Target, a bacterial abasic site processing protein (possibly one domain of it): MPGGVVGKQPSRSKLEMCGRYALYGPASRIREQFDLDGEFDFTPRHNIAPTTPALIVCPGSDGSRVGLLCRWGLIPRWARDVNTGTTLINARGETVAEKPAFRTAFRRGRCLVPANGFYEWKAVQEGGRLIKQPYYVRAPDERNLFAFAGLSERWVSAAGDEIHSCCIITTAANALMAPIHDRMPVIVGANDYAAWLDPSNTDADGLRALLRPAESGDMIAYPVSRAVNSSRSDSPTFVQPAWTRTCGPGS

Starting design, an 87-residue minibinder: ILELNEELPELDPEQEKEIDKMLRKLWKRFIKNFPEAKNYYSYEFLNKAFRLLAKGPDGSKKGFQWKDFSEEDVVDFWEWLYEMAQQ

Predicted structure:
């Protein structure tokens, strides 16, 4: 018979803040909202998970904005290998400027992470059992995309392989999110994209002021199918509302 | 996660002195900022950890890339190791 309880159980999708999101476009909306220059790699996805590709928006060499596909999971320049980045998918905004894993990217590698919306799991009681109910969170007008505050890094392995990576900055939950989870991604407003992305911007107080919760009125949240729990599946139906019955563990 | 059993490349004596001088300066600063870190790590441990980080895949002098790392990178790496030890 297998032994007792292991000290730490694996976390599906890292059951922490902001471990799953969706970016399904349309591509024209991504280009328009972020004023992107040139072509960018885009395939609609409704279940983006850590260690998989993430589209980010970075400043170009001439002040333009470009789309870049990178690994979700920040790999600091001093990392020995990519596995260091497996757990660095989020950075807490309250400490990001001081933490050794993130502070260099905070100074020189700020980016935006476009998303149609994100998922969070709410612990709910059903028939005396605790379950994790996924919720999808998006802008009230579904044509509008979120812009998560992100950090990016360019890492070079000992063998010379170059990998671009990113993470998402988080903050305290607003009133809408608080019943679901105590953290949420930092969402940057369109008027603040330029200040956030500008690599020459050294106004630490101004940048920190952007790392606060978005207004509750800027988002809606609704339950979705638990099919999204498997990070290996992807379906447009994952963002559709799904209402649970009020009774028992059979749901 | 970092294994310190690996062999370090041999460098010429002048490179060895240069690296050690830099790392001792950074160690003094690190311990001044984090006095409790001595309960987890010695200078010798953190020195070796950085050298292993900077060595190339074949372990030769050609692969040892310590000059590609800034003093900031070293401090960030050592502080990250300290954060991990406290978990």
């Amino acid at each position: 018979m297998p032994g007792g309880v292991v000290g730490k159980q694996p976390s599906r999708s890292k059951l922490e803040m902001c471990g799953r999101y969706a970016l399904y476009g349309p591509a024209s909306r991504i280009r328009e909202q972020f004023d992107l220059d040139g072509e960018f790699d885009f395939t609609p996805r409704h279940n983006i998970a850590p260690t998989t590709p993430a589209l980010i928006v970075c400043p170009g060499s001439d002040g333009s904005r470009v789309g870049l596909l990178c690994r979700w999971g920040l790999i600091p320049r001093w990392a020995r290998d990519v596995n260091t980045g497996t757990t660095l998918i989020n950075a807490r905004g309250e400490t990001v400027a001081e933490k050794p894993a993130f502070r260099t990217a905070f100074r020189r590698g700020r980016c935006l992470v476009p998303a149609n919306g994100f998922y969070e799991w709410k612990a709910v009681q059903e028939g005396g059992r605790l379950i994790k109910q996924p919720y999808y969170v998006r802008a009230p007008d579904e044509r509008n995309l979120f812009a998560f505050a992100g950090l990016s890094e360019r890492w070079v392995s000992a063998a010379g392989d170059e990998i671009h990576s990113c993470c998402i900055i988080t903050t305290a939950a607003n009133a809408l999110m608080a019943p679901i989870h105590d953290r949420m991604p930092v969402i940057v407003g369109a008027n603040d994209y330029a200040a956030w992305l500008d690599p020459s911007n050294t106004d630490a107080d101004g940048l920190r002021a952007l790392l606060r919760p978005a207004e509750s009125g800027d988002m809606i949240a609704y339950p979705v199918s638990r099919a999204v729990n498997s990070s290996r599946s992807d379906s447009p139906t994952f963002v559709q509302p799904a209402w649970t019955r009020t009774c028992g563990p059979g749901s | 996660i970092l294994e310190l059993n690996e062999e370090l490349p041999e460098l010429d004596p002048e490179q060895e002195k240069e690296i050690d001088k830099m790392l001792r300066k950074l160690w003094k600063r690190f311990i001044k900022n984090f006095p409790e870190a001595k309960n987890y790590y010695s200078y010798e441990f953190l020195n070796k950890a950085f050298r292993l980080l900077a060595k190339g895949p074949d372990g030769s002098k050609k692969g040892f890339q310590w000059k590609d790392f800034s003093e900031e990178d070293v401090v960030d790496f050592w502080e990250w190791l300290y954060e991990m030890a406290q978990q």

The site comprised a target loop bearing Arg77, Trp78 and Arg80 and a basic stretch from Lys99 to Arg108, which included Pro100. Binder helix 4 faced both with acidic and aromatic side chains. All structures and binding effects described here were computed, not measured. Each mutant was compared with its parent, the best design up to that point.

## Mutant 1

Binder replacements Leu52 to Trp and Trp80 to Met were combined. Leu52, in helix 3, had grazed target Arg80, while Trp80, in helix 4, had rested against target Trp78, Thr84 and Pro100. The pair was predicted to be severely damaging. No reliable binding geometry emerged, possibly because methionine could not cover the surface the indole ring had covered.

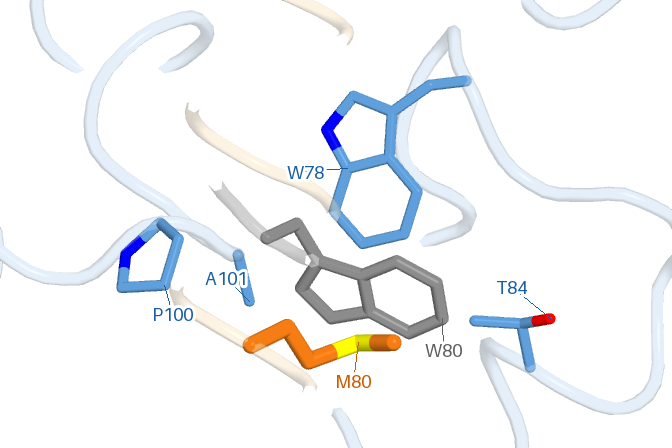
Trp80 to Met (old side chain gray, new orange) with target Trp78, Thr84, Pro100 and Ala101 (blue). In every panel, a dashed line is a polar contact in that particular model; the text goes by what most predictions agree on, which may be fewer bonds.

## Mutant 2

Phe69 to Glu altered a loop residue that skimmed target Arg77 and Trp78; Glu79 to Ile altered a helix 4 residue that touched target Pro100 and paired with Arg103. The result was computed to be highly unfavorable. The binder could not be placed with confidence, perhaps reflecting the lost salt bridge.

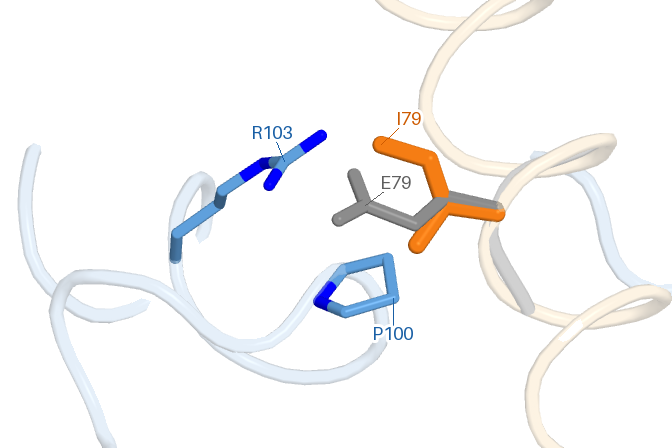
Glu79 to Ile, overlaid on the parent's pose, with target Pro100 and Arg103.

## Mutant 3

Leu53 to Thr accompanied Glu72 to Ser. Leu53 (helix 3) had contacted target Trp78 and Arg80; Glu72 (helix 4) had engaged target Thr104, Arg107 and Arg108. The replacements were predicted to be tolerated, without benefit, and were not kept. Thr53 retained both neighbors, whereas Ser72 lost its partners. New backbone hydrogen bonds to target Ala158 and Ala159 may have compensated.

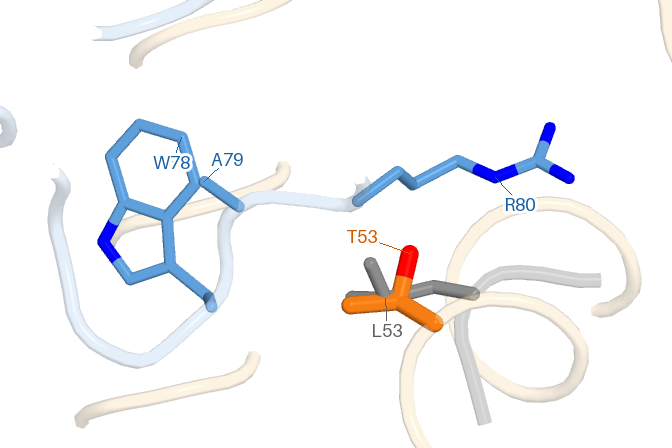
Leu53 to Thr with target Trp78, Ala79 and Arg80.

## Mutant 4

Lys55 to Gln and Phe69 to Tyr changed loop residues that brushed the target, the former at Ala158 and the latter at Arg77 and Trp78. The effect was computed to be neutral, and the parent stayed. Gln55 made no lasting contact and Tyr69 remained peripheral, suggesting that little had changed.

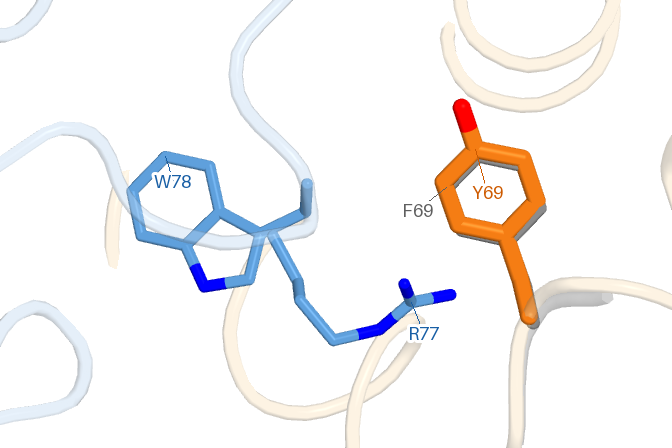
Phe69 to Tyr with target Arg77 and Trp78.

## Mutant 5

Asp76 to Asn and Glu79 to Ile neutralized helix 4 acids that both touched target Pro100 and paired with Arg103. Asp76 had also met target Trp78 and Thr104. This was predicted to destabilize the complex greatly. No dependable pose remained, plausibly because neither new side chain could balance the arginine's charge.

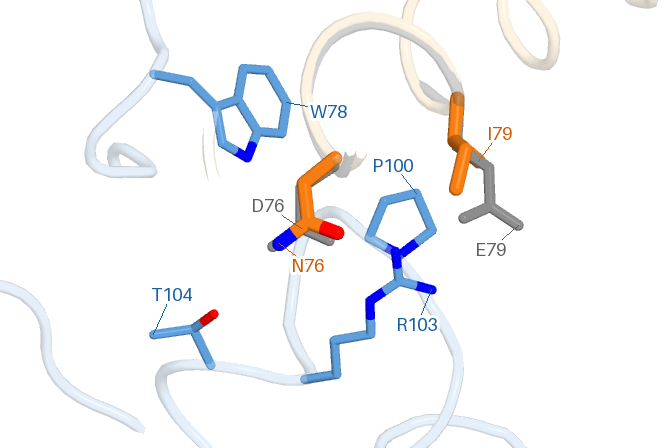
Asp76 to Asn and Glu79 to Ile, overlaid on the parent's pose, with target Trp78, Pro100, Arg103 and Thr104.

## Mutant 6

Leu52 to Lys, at the edge of target Arg80, was joined by Glu83 to Gln in helix 4. Glu83 had formed a salt bridge with target Lys99 and touched Pro100. The combination was computed to be very unfavorable, leaving the binder's position uncertain. Lost charge pairing or repulsion from target Arg80 could have been responsible.

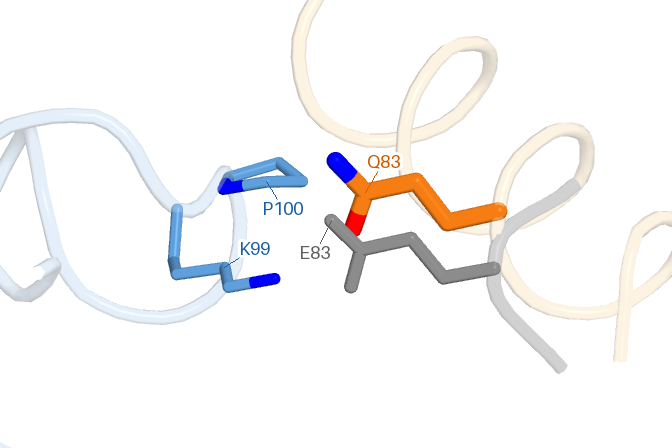
Glu83 to Gln with target Lys99 and Pro100.

## Mutant 7

Asp12 to Thr (loop) and Phe30 to Ile (helix 1) involved residues without persistent target contacts. Severe damage was predicted, with no credible docking arrangement. Interface contacts did not explain this; the binder's own fold may have suffered.

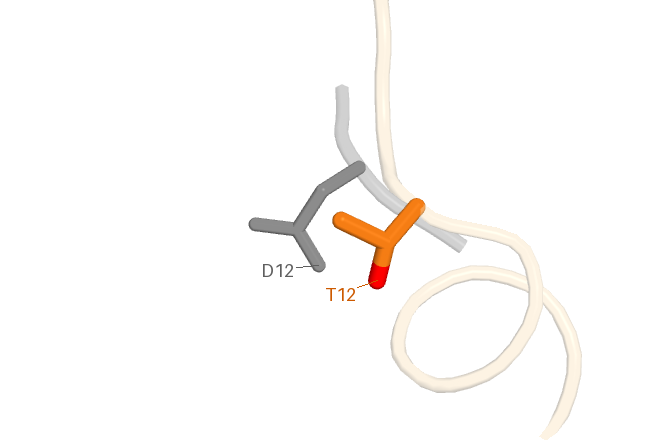
Asp12 to Thr, overlaid on the parent's pose, with no target residue near enough to draw.

## Mutant 8

Glu3 to Asn (N-terminal loop) and Phe45 to Gln (helix 3) also involved residues lacking stable target contacts. This mutant was predicted to be advantageous and became the parent. Asn3 lightly touched target Gly3 to Val5, and Gln45 grazed target Met1. The pose shifted: binder Leu2 and Leu4 gained backbone hydrogen bonds with target Val6 and Gly4, while Glu72 lost its bond to target Thr104. The backbone pairing probably supplied the gain, though neither replacement could be credited alone.

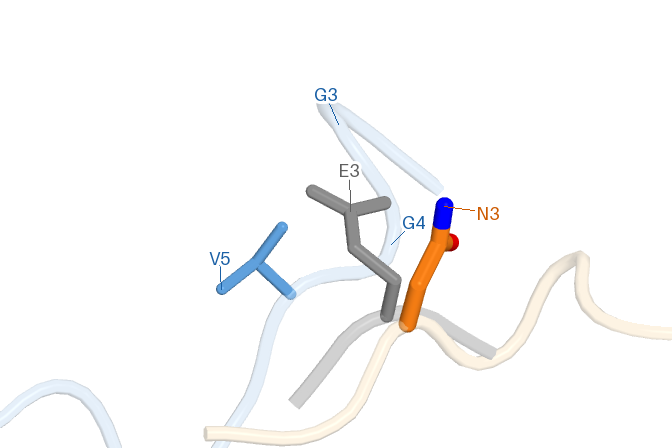
Glu3 to Asn, with the old binder overlaid on the new pose, beside target Gly3, Gly4 and Val5.

## Mutant 9

Asp73 to Ser (helix 4) was paired with Gln87 to Ser (C terminus). In this parent, Asp73 only skimmed target Arg77 and Trp78, and Gln87 lay against target Pro10. The outcome was computed to be unfavorable. Ser73 kept the marginal contacts, but Ser87 no longer reached the proline, which may explain the decline.

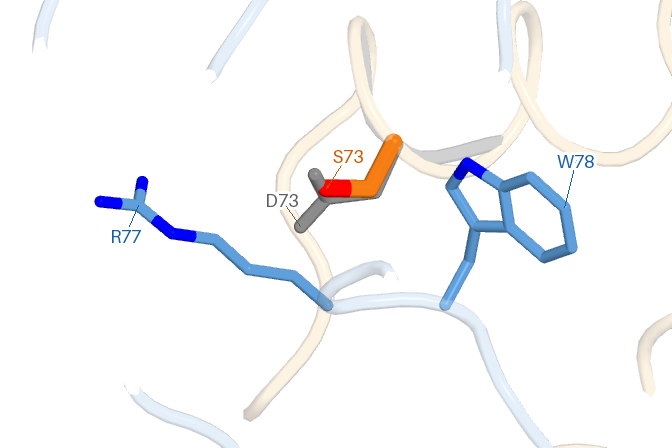
Asp73 to Ser with target Arg77 and Trp78.

## Mutant 10

The binder's N-terminal loop received Leu2 to Trp and Asn5 to Leu. Leu2 had bonded to the target's Val6 backbone and touched its Arg80; Asn5 had brushed target Gly3 and Gly4. These replacements were predicted to destabilize the complex. Trp2 still met the arginine, but the pose moved and the backbone bonds of binder residues 2 and 4 disappeared. The bulkier segment apparently fitted poorly along the target's N terminus.

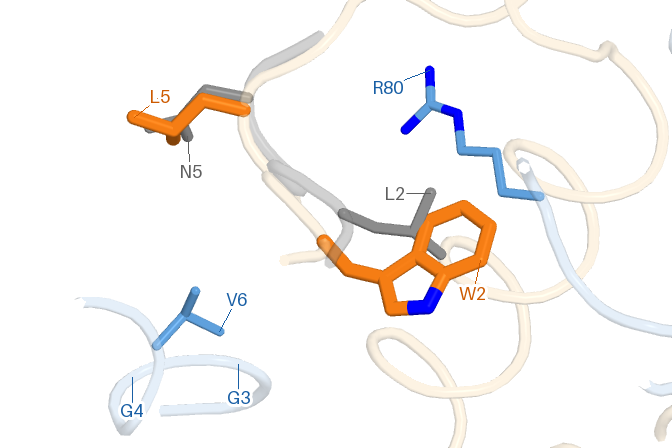
Leu2 to Trp and Asn5 to Leu with target Gly3, Gly4, Val6 and Arg80.

## Mutant 11

Lys55 to Glu reversed a positive charge near target Arg80. Trp80 to Thr shortened a residue that now spanned target Gly7, Gln9, Trp78, Thr84 and Pro100. Together they were predicted to be highly damaging, and no trustworthy pose was obtained. Any electrostatic relief was presumably outweighed by the missing ring.

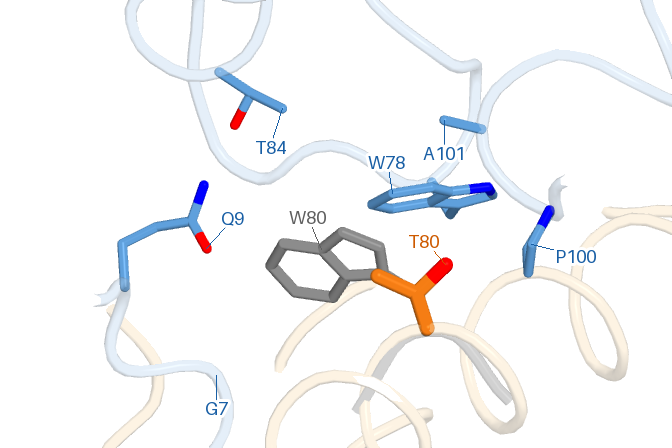
Trp80 to Thr with target Gly7, Gln9, Trp78, Thr84, Pro100 and Ala101.

## Mutant 12

Tyr41 to Leu changed a loop residue resting on target Val6, and Trp80 to Phe reduced the ring lying against target Trp78 and Pro100. Strong destabilization was predicted, with the binding mode unresolved. Both replacements may have thinned the nonpolar packing, but their effects could not be separated.

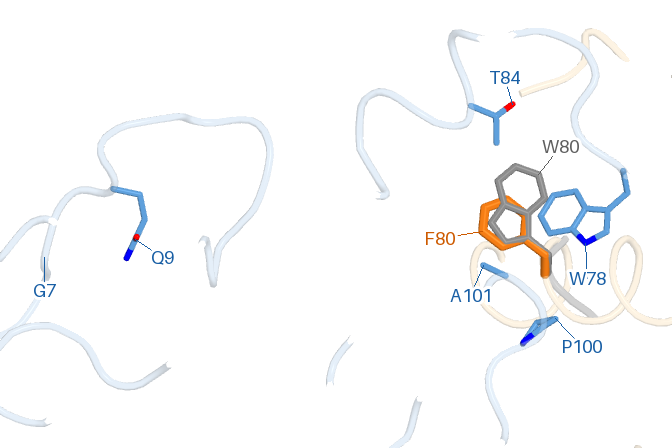
Trp80 to Phe with target Gly7, Gln9, Trp78, Thr84, Pro100 and Ala101.

## Mutant 13

Glu72 to Ala and Asp76 to Leu removed salt-bridge partners of target Arg107 and Arg103, respectively; Asp76 had also hydrogen-bonded to target Thr104. The mutant was computed to be strongly unfavorable and could not be reliably positioned. Nonpolar side chains likely left this basic helix short of partners.

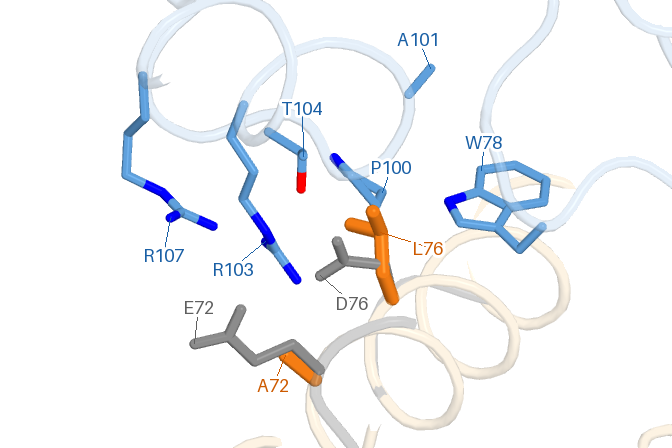
Asp76 to Leu and Glu72 to Ala, overlaid on the parent's pose, with target Trp78, Pro100, Arg103, Thr104 and Arg107.

## Mutant 14

Pro57 to Tyr, in a loop touching target Ala158, came with Trp80 to Tyr, at the broad contact around target Trp78. The pair was predicted to be damaging, although a defined pose survived. Tyr57 merely grazed target Arg77, Val156 and Ser157. Tyr80 held target Trp78, Thr84 and Pro100 but not Gly7 or Gln9, and binder Met84 also lost target Gln9. A single ring seemed to cover only part of the site.

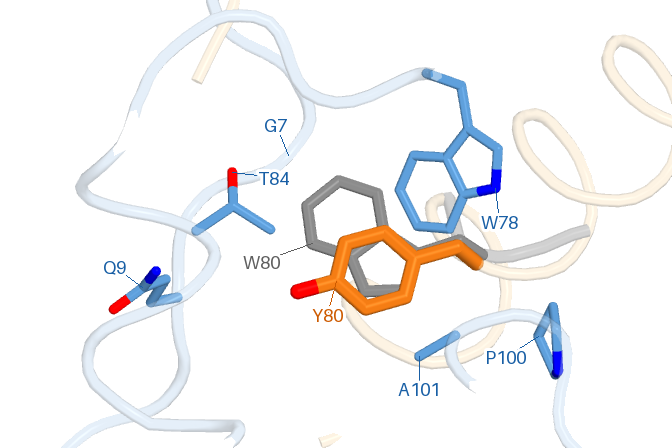
Trp80 to Tyr with target Gly7, Gln9, Trp78, Thr84, Pro100 and Ala101.

## Mutant 15

Leu53 to Ile was combined with Lys61 to Thr. Leu53 had leaned on target Trp78 and Arg80, whereas loop residue Lys61 had no regular partner. Computed to be favorable, both were carried forward. Ile53 kept the same neighbors and Thr61 stayed unengaged, so the contacts offered no clear explanation.

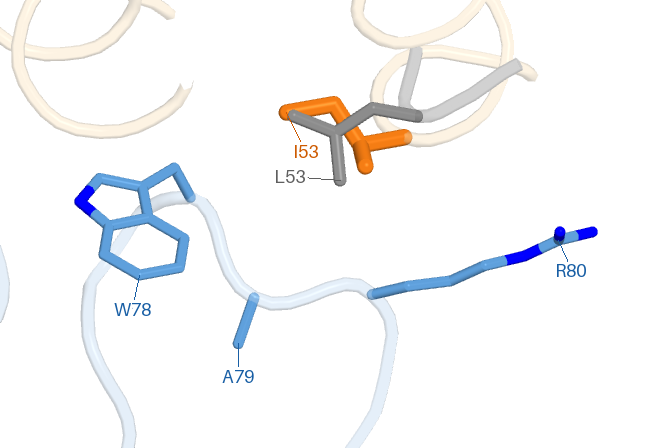
Leu53 to Ile with target Trp78, Ala79 and Arg80.

## Mutant 16

Asn33 to Lys (helix 1) accompanied Asp68 to Arg (loop). Asn33 had lacked a consistent contact, and the Asp68 backbone had hydrogen-bonded to target Arg77. The replacements were predicted to stabilize the complex and were retained. Arg68 kept that bond and added one to the backbone of target Val156, possibly outweighing repulsion between binder Lys33 and target Arg103.

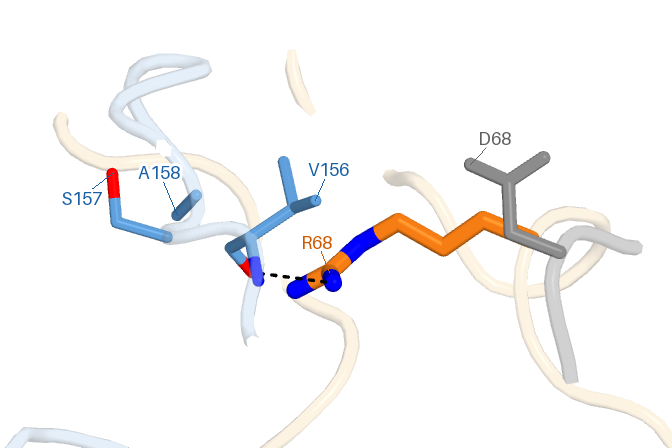
Asp68 to Arg with target Val156, Ser157 and Ala158.

## Final design and target preferences

The best design was mutant 16: ILNLNEELPELDPEQEKEIDKMLRKLWKRFIKKFPEAKNYYSYEQLNKAFRLIAKGPDGSTKGFQWKRFSEEDVVDFWEWLYEMAQQ

It combined the replacements of mutants 8, 15 and 16 and was computed to be far more favorable than the start.

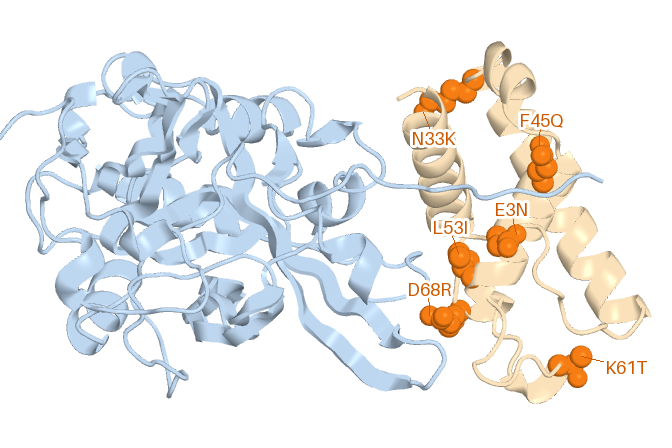
The final complex, with the target pale blue, the binder pale orange and side chains differing from the start as orange spheres.

The predictions favored an acidic face on binder helix 4, with Glu72 opposite target Arg107, Asp73 opposite Arg77, Asp76 and Glu79 opposite Arg103, and Glu83 opposite Lys99. They also favored a large aromatic, Trp80, against target Trp78 and Pro100, and a branched aliphatic at binder position 53 beside target Trp78 and Arg80. At the periphery, the preferred designs hydrogen-bonded to the target backbone through the main chain of Leu2 and Leu4 and the side chain of Arg68.

Replacements always came in pairs, so individual roles remained inferences. With that caveat, the predictions argued against shrinking binder Trp80, neutralizing the acids at 76, 79 or 83, adding bulk to the N-terminal loop, or assuming that residues away from the interface could be changed freely.